# Designing a minibinder for the Aerococcus DUF1492 domain-containing protein

Target sequence: MFYIPPIDEEKTAKKADSILSDYDRLRRLSGYQGRLVANYRYTPEKHVKNAGNYSEDLIEIREEAKAKVLEIENAIDLVEPELGKILEKKYIKHFKNTDIYREYYYSESTFYRFLKKAQIQFAEAFKGGELLCFKNETDRITWN

Starting binder: SLEEEASAIIKQLQQLVKEDIRNGNNMSVAISALEIILGILAADSPEELKEEIAALEDLAESTENPEYKELLEQLAEVLKKIVEEMENN

A model of the two together, with the target as the first chain:
Amino acid sequence: MFYIPPIDEEKTAKKADSILSDYDRLRRLSGYQGRLVANYRYTPEKHVKNAGNYSEDLIEIREEAKAKVLEIENAIDLVEPELGKILEKKYIKHFKNTDIYREYYYSESTFYRFLKKAQIQFAEAFKGGELLCFKNETDRITWN
Amino acid sequence: SLEEEASAIIKQLQQLVKEDIRNGNNMSVAISALEIILGILAADSPEELKEEIAALEDLAESTENPEYKELLEQLAEVLKKIVEEMENN
Repeated sequence: MFYIPPIDEEKTAKKADSILSDYDRLRRLSGYQGRLVANYRYTPEKHVKNAGNYSEDLIEIREEAKAKVLEIENAIDLVEPELGKILEKKYIKHFKNTDIYREYYYSESTFYRFLKKAQIQFAEAFKGGELLCFKNETDRITWN
Repeated sequence: SLEEEASAIIKQLQQLVKEDIRNGNNMSVAISALEIILGILAADSPEELKEEIAALEDLAESTENPEYKELLEQLAEVLKKIVEEMENN
């Protein structure tokens, strides 16, 4: 029999929300356009003078940021398609919650239930479950 | 010198930010610290540098991570001295 340890859904959803909320800033810092192609409004970074004088460390940080952006995008793609669309609208396209649930004809309570489900699926998919929070902390060891 | 002190602190912050982004830890403060570092490197005037000093102090006050807090506070202090030199010539 396969056993899956109990997940603390509230903590897990909160961790997913946190990293998903960082997507846009992380993408801009990496210099990678990502999945955002149209209708996205961003605040430009200040132009860095002496563009050829980037320190080696800044280059490495930007590459780590790009890798993280790709990991986030890949995890969204592994979420059930309808739930993944909610994540894209909320966190990548920055639609207001009310605009999303009006588009899908959801009640407010139904939308938040689906958002939480989407966040948990994202956490399950992200880096092999690193965002999962277990009700019993020792269960993390058996999961990995 | 003050510039060497600031550079050393910036390098320590860069290493911390790189590690945290790679590992997915402390992402919010790491991203904010990087944004401020880029602003410091792009600053053209004492006024722009003062904006970054205020951002360092705000981030240091809000973060619960003691390593970030210490480095951000140290950097803000050194940059204040640099601004004083720029204004007092």

All structures and binding effects described here are computed, and none is measured.

## Design 1: p.Met27Ile

Met27, on the binder's second helix, rests against target Leu26. Is the isoleucine variant predicted to out-bind the starting baseline?

No, it falls short. Ile27 touches target Asp22 and Leu26, but the binder shifts, and its Ile31 loses target Asp22 and Leu29. The branched side chain may fit less easily than flexible methionine.

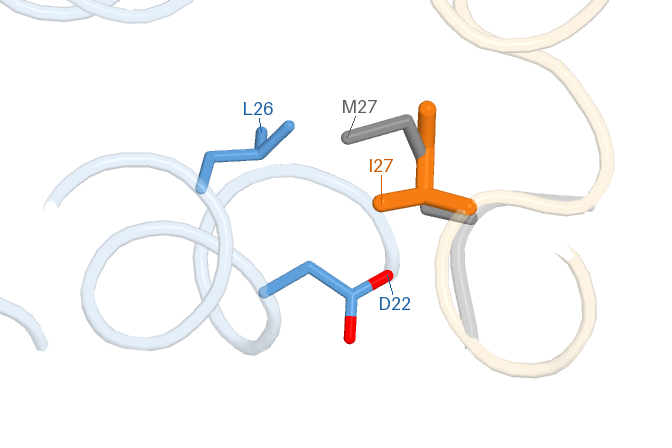
p.Met27Ile near target Asp22 and Leu26, with the old binder overlaid on the new pose (old side chain gray, new orange, target blue). These views use one predicted model apiece and draw its polar contacts as dashes; only those that persist from model to model count as bonds in the text.

## Design 2: p.Ile21Val/p.Gly24Tyr/p.Leu41His

Binder Ile21, on the first helix, contacts target Leu26, Glu64 and Lys68. Loop residue Gly24 grazes target Lys68, and second-helix Leu41 grazes target Leu58. Is predicted binding lost?

Yes, it declines sharply. Tyr24 reaches target Lys68 and Phe126, and His41 meets target Tyr54 and Leu58, but Val21 retains only Glu64. Shortening residue 21 may be costly, though no substitution is tested alone.

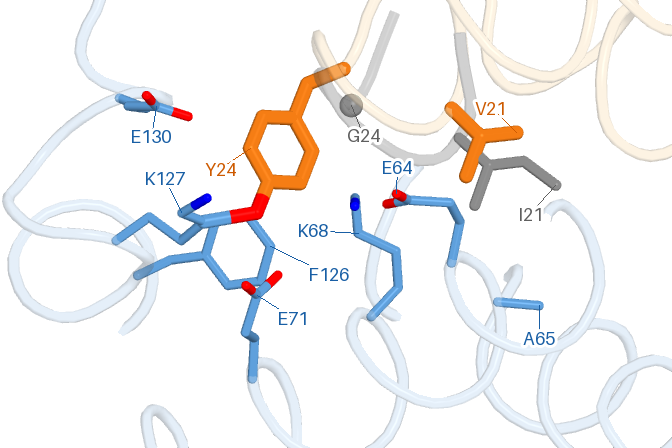
p.Ile21Val/p.Gly24Tyr near target Glu64, Lys68 and Phe126.

## Design 3: p.Lys18Val

Lys18, on the binder's first helix, forms a salt bridge with target Glu60 and leans on Ile61. How should this variant rank against the baseline in predicted binding?

Far below it. Val18 touches both target residues but cannot form the salt bridge, and the pose moves. New salt bridges elsewhere do not compensate, suggesting that positive charge matters at this spot.

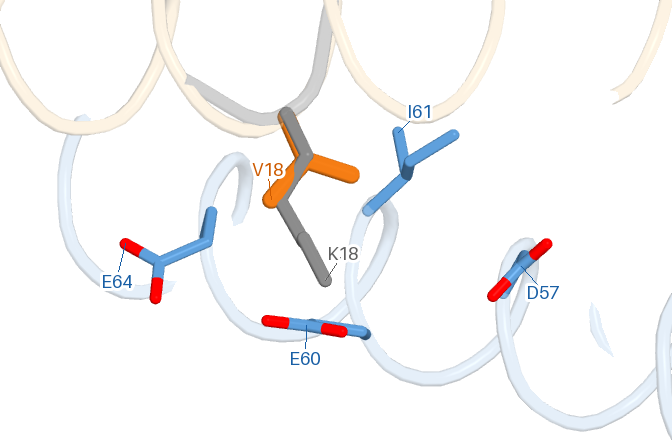
p.Lys18Val near target Glu60 and Ile61, with the old binder overlaid on the new pose.

## Design 4: p.Ser32Gln/p.Leu38His/p.Glu52His

On the binder's second helix, Ser32 hydrogen-bonds to target Arg25 and Leu38 lies against target Leu58. Third-helix Glu52 has no lasting contact. Does predicted binding improve?

No, this is a large regression, with no reliable bound pose. Polar histidine may suit the spot beside Leu58 poorly, but the three effects cannot be separated.

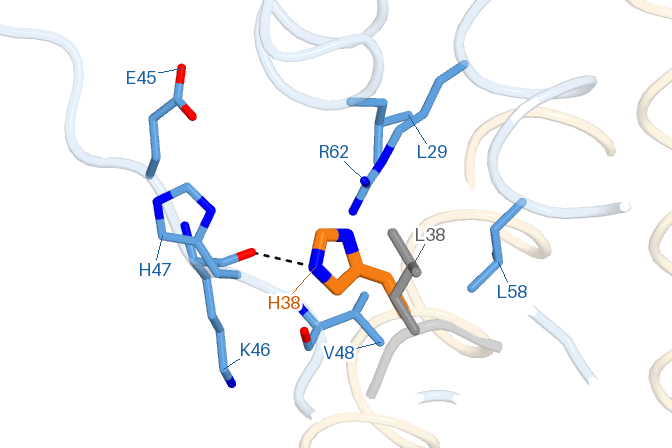
p.Leu38His near target Leu29, Val48 and Leu58.

## Design 5: p.Val17Ile/p.Leu34His/p.Ala42Asn

Binder Val17, on the first helix, touches target Ile61. On the second, Leu34 touches target Leu29 and Ile61, while Ala42 brushes target Lys46. Do these substitutions weaken predicted binding?

No, they strengthen it, and this becomes the baseline. Ile17 and His34 keep their predecessors' partners, and Asn42 hydrogen-bonds to the target backbone at His47 and Lys49. The larger Ile17 may cover Ile61 better, though the gain belongs to the set.

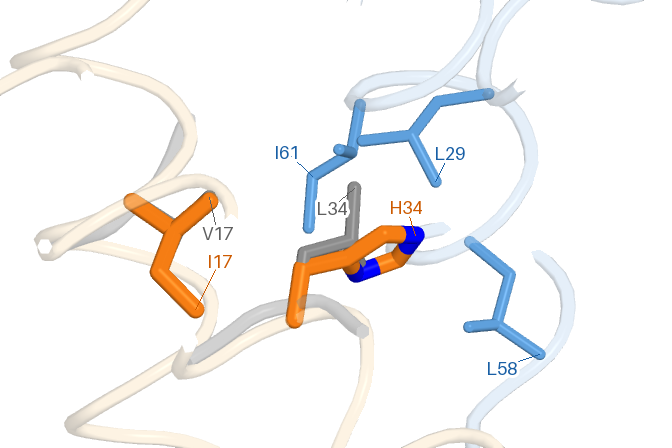
p.Val17Ile/p.Leu34His near target Leu29, Leu58 and Ile61.

## Design 6: p.Ile17Pro

Binder Ile17 sits within the first helix, against target Ile61. On the predictions, would you keep the proline variant or drop it?

Drop it; modelled binding suffers badly and no dependable pose emerges. Proline lacks the backbone hydrogen a helix needs, so it probably distorts this binding surface.

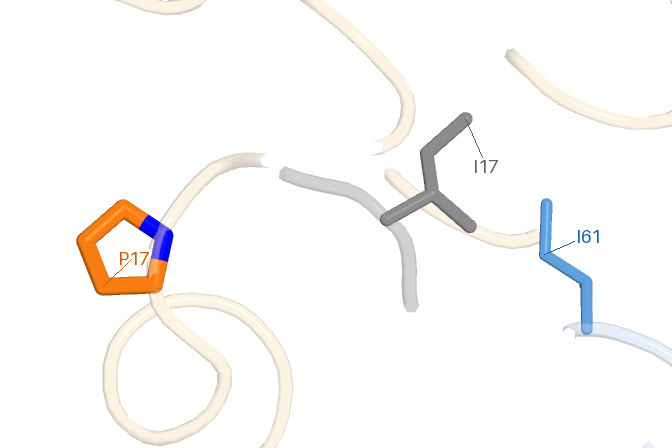
p.Ile17Pro near target Ile61, overlaid on the earlier design's pose.

## Design 7: p.Lys18Glu

Binder Lys18 now forms salt bridges with target Asp57 and Glu60. Is the glutamate variant expected to out-bind the baseline?

No, it falls far short. Glu18 puts negative charge beside target Asp57, Glu60 and Glu64, and binder Gln15 loses its hydrogen bond to Asp57. Together with the valine result, this suggests that the acidic patch needs a positive partner.

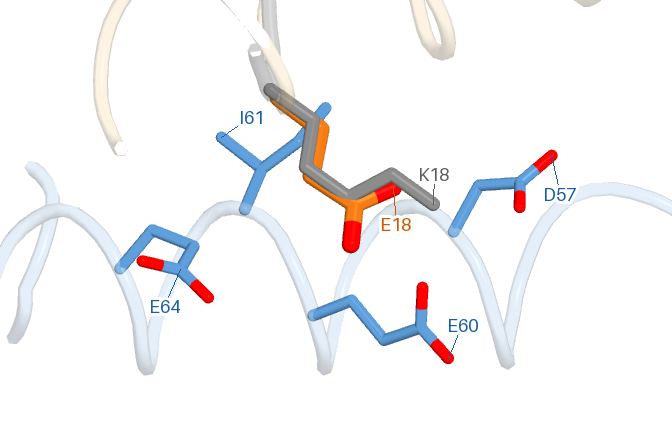
p.Lys18Glu near target Asp57, Glu60 and Glu64.

## Design 8: p.Asn42Ala

Binder Asn42 hydrogen-bonds to the target backbone at His47 and Lys49. Is predicted binding lost on restoring alanine?

No, it is preserved, and the baseline keeps Asn42. Ala42 merely rests against target Lys46, so those hydrogen bonds seem dispensable. The gain in design 5 probably comes from Ile17, His34 or both.

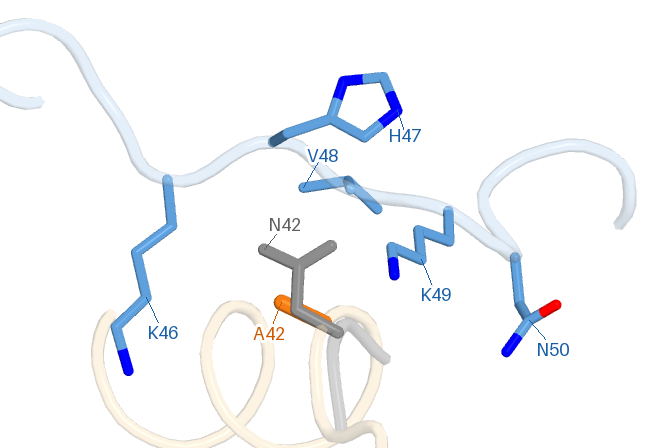
p.Asn42Ala near target Lys46, His47 and Lys49.

## Design 9: p.Ile21Ala

Binder Ile21 lies against target Glu64, and its backbone hydrogen-bonds to target Lys68. Where should the alanine variant rank in predicted binding?

Far below the baseline, with no trustworthy pose. Alanine has the same backbone groups, so lost side-chain bulk is the likely cause, consistent with the valine in design 2.

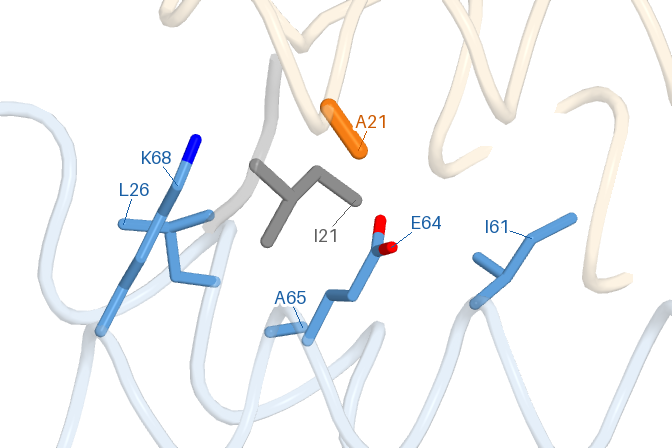
p.Ile21Ala near target Leu26, Glu64 and Lys68.

## Design 10: p.Arg22Thr/p.His34Tyr/p.Glu35Arg

Binder Arg22, on the first helix, pairs with target Glu64 and makes a backbone hydrogen bond to Lys68. On the second, His34 touches target Leu29 and Ile61, and Glu35 pairs with target Arg25. Is this variant a predicted improvement?

No, it is a severe regression, and its placement is uncertain. Neither Thr22 nor Arg35 can preserve the original charge pairing, and Tyr34 adds bulk. Any of these could be responsible.

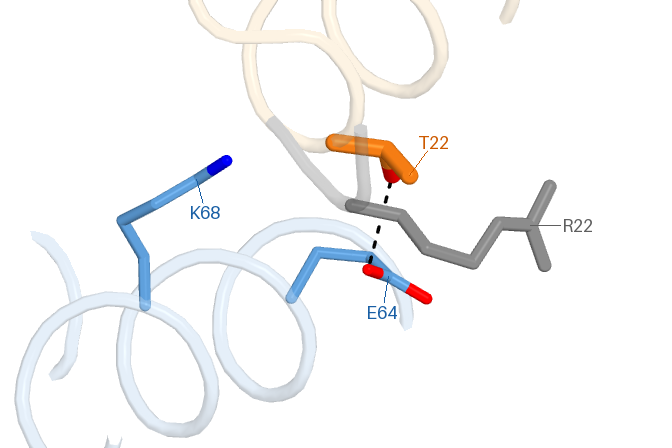
p.Arg22Thr near target Glu64 and Lys68.

## Design 11: p.Gly24Ser

Gly24, in the loop between the binder's first two helices, only skims target Ile19 and Lys68. Does serine weaken predicted binding?

No, it strengthens it, and Ser24 joins the baseline. It hydrogen-bonds to target Lys68 and Glu130. A small hydroxyl side chain can both accept and donate hydrogen bonds, which probably suits these oppositely charged neighbors.

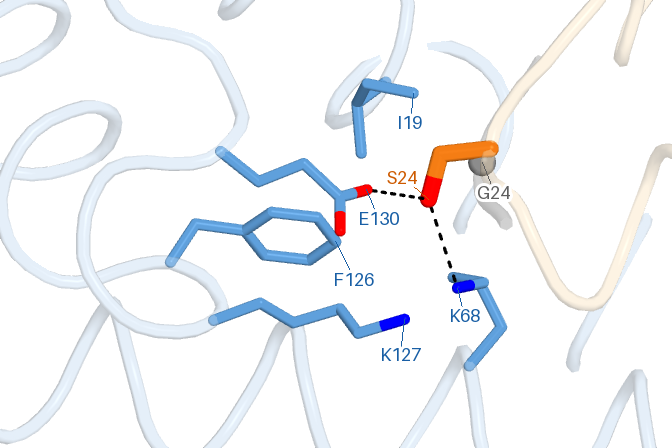
p.Gly24Ser near target Lys68 and Glu130.

## Design 12: p.Glu3Gln/p.Ser7Glu/p.Ser45Thr

On the binder's first helix, Ser7 hydrogen-bonds to target Tyr54. Glu3 and loop residue Ser45 make no sustained contact. Would you keep this variant or drop it?

Either way; predicted binding hardly shifts, so the baseline stays. Glu7 hydrogen-bonds to target Asn53 and leans on Tyr54, apparently an even trade. Gln3 and Thr45 remain unengaged.

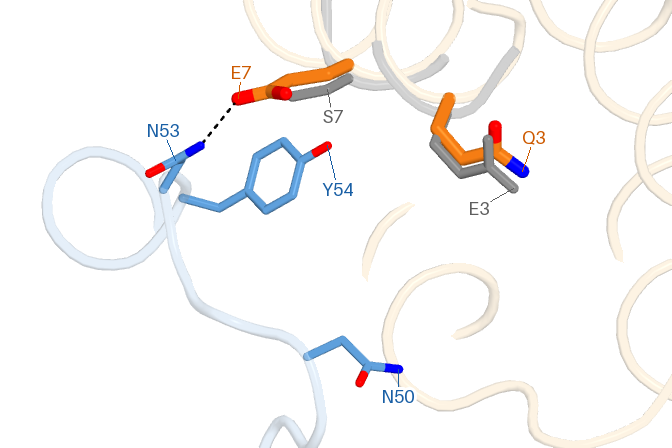
p.Glu3Gln/p.Ser7Glu near target Asn53 and Tyr54.

## Design 13: p.Ile17Glu/p.Glu35Arg/p.Leu41Glu

Binder Ile17 touches target Ile61, Glu35 pairs with target Arg25, and Leu41 nestles against target Val48, Tyr54 and Leu58. Is this variant predicted to out-bind the baseline?

No, it falls far short and finds no convincing pose. Charges replace hydrophobic contacts at 17 and 41, and Arg35 would face another arginine. All are plausible penalties, but none is isolated.

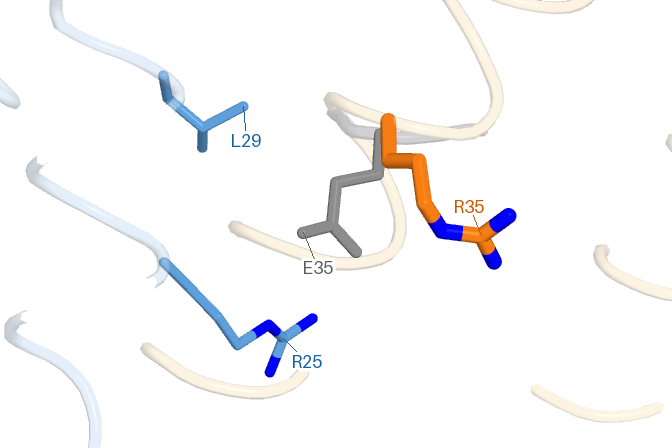
p.Glu35Arg near target Arg25 and Leu29, overlaid on the earlier design's pose.

## Design 14: p.Glu3Gln

Glu3, near the binder's amino terminus, has no regular target partner. Is predicted binding lost when its charge goes?

No, it is preserved, and the baseline stands. Gln3 also stays clear of the target, which probably explains the indifference.

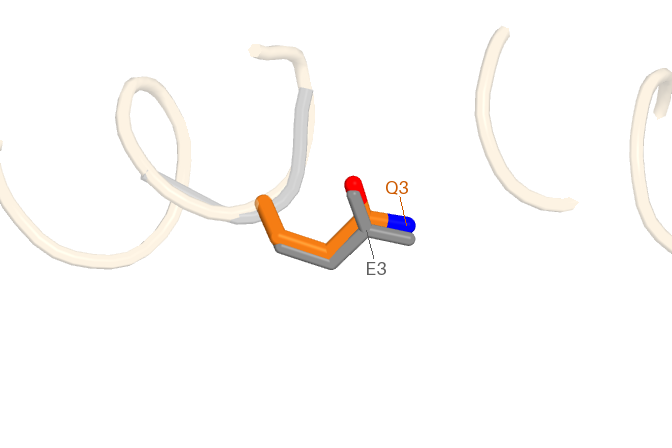
p.Glu3Gln, with no target residue close enough to draw.

## Design 15: p.Glu3Gln/p.Ser7Glu/p.Gln14Leu

On the binder's first helix, Glu3 is unengaged, Ser7 hydrogen-bonds to target Tyr54, and Gln14 touches target Asp57 and Ile61. How should this variant rank in predicted binding?

Level with the baseline, which is retained. Glu7 rests on Tyr54, and Leu14 spreads across target Tyr54, Asp57, Leu58 and Ile61. Losses may offset this wider packing: binder Lys18 gives up its salt bridge to Asp57, and binder Leu41 leaves Leu58.

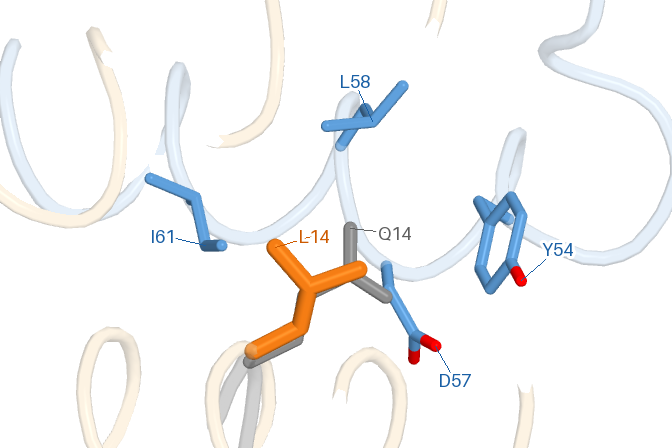
p.Gln14Leu near target Tyr54, Asp57, Leu58 and Ile61.

## Design 16: p.Ser45Thr

Ser45, in the loop after the binder's second helix, makes no persistent target contact. Does threonine improve predicted binding?

No; it is neither better nor worse, and the baseline is unchanged. Thr45 finds no partner either, so its extra methyl group presumably has nothing to offer.

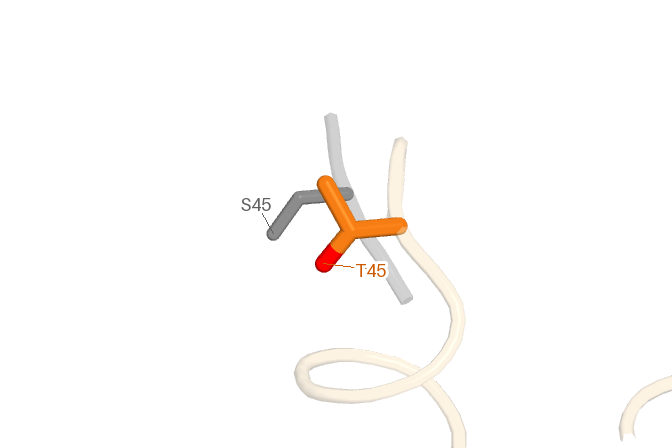
p.Ser45Thr, with no target residue near enough to show.

## Design 17: p.Ser32Asp

Binder Ser32 hydrogen-bonds to target Arg25. Does aspartate weaken predicted binding?

No, binding looks unaffected, and Ser32 stays. Asp32 forms a salt bridge with Arg25. Binder Glu35 already pairs with that arginine, so another negative charge may add little.

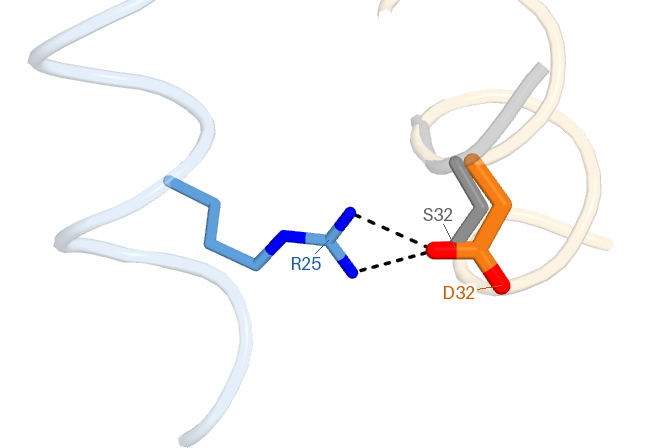
p.Ser32Asp beside target Arg25.

## Design 18: p.Asn42Arg

In the current baseline, binder Asn42 only grazes target Val48. Would you keep the arginine variant or drop it?

Either way; predicted binding is about the same, and Asn42 remains. Arg42 forms a salt bridge with target Glu45, hydrogen-bonds to the Lys46 backbone and touches Val48. As in design 8, contacts with this stretch of the target seem to count for little.

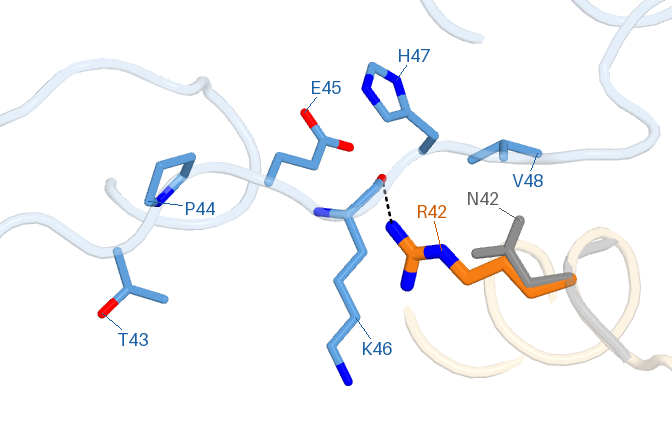
p.Asn42Arg near target Glu45, Lys46 and Val48.

## What the predictions favor

The best binder is design 11, which carries p.Val17Ile/p.Gly24Ser/p.Leu34His/p.Ala42Asn. It is predicted to bind far better than the start, through a confidently modelled interface.

Final binder: SLEEEASAIIKQLQQLIKEDIRNSNNMSVAISAHEIILGILNADSPEELKEEIAALEDLAESTENPEYKELLEQLAEVLKKIVEEMENN

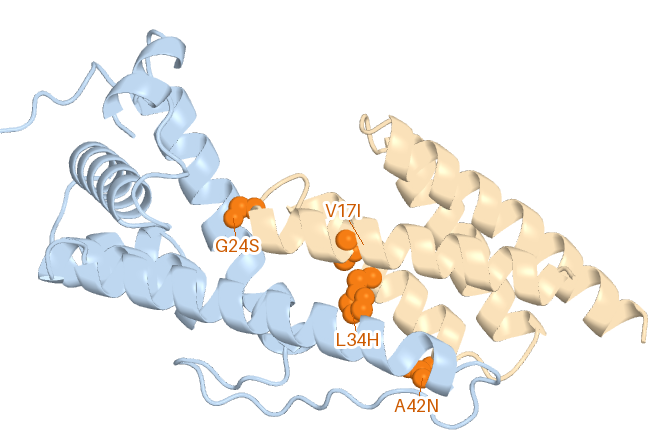
The final complex, with the target pale blue, the binder pale orange and side chains that differ from the start as orange spheres.

The predictions favor a binder that lays two helices against this target. On the first, hydrophobic Ile17 covers target Ile61, and Ile21 supplies bulk beside target Glu64. Positive charge meets the target's acidic patch, with Lys18 facing Asp57 and Glu60, and Arg22 facing Glu64. In the connecting loop, small, polar Ser24 links target Lys68 and Glu130.

On the second helix, Met27 fares better than isoleucine. Ile31 and His34 cover the target surface around Leu29, acidic Glu35 pairs with target Arg25, and hydrophobic Leu41 meets target Val48, Tyr54 and Leu58. The support for Arg22, His34, Glu35 and Leu41 rests on contacts and combined substitutions. Binder positions 3, 7, 14, 32, 42 and 45 tolerate some change without predicted gain.

The predictions argue against proline at binder position 17, a smaller side chain at 21 and loss of positive charge at 18. Less directly, they also disfavor charges at 17 and 41 and a positive residue facing target Arg25.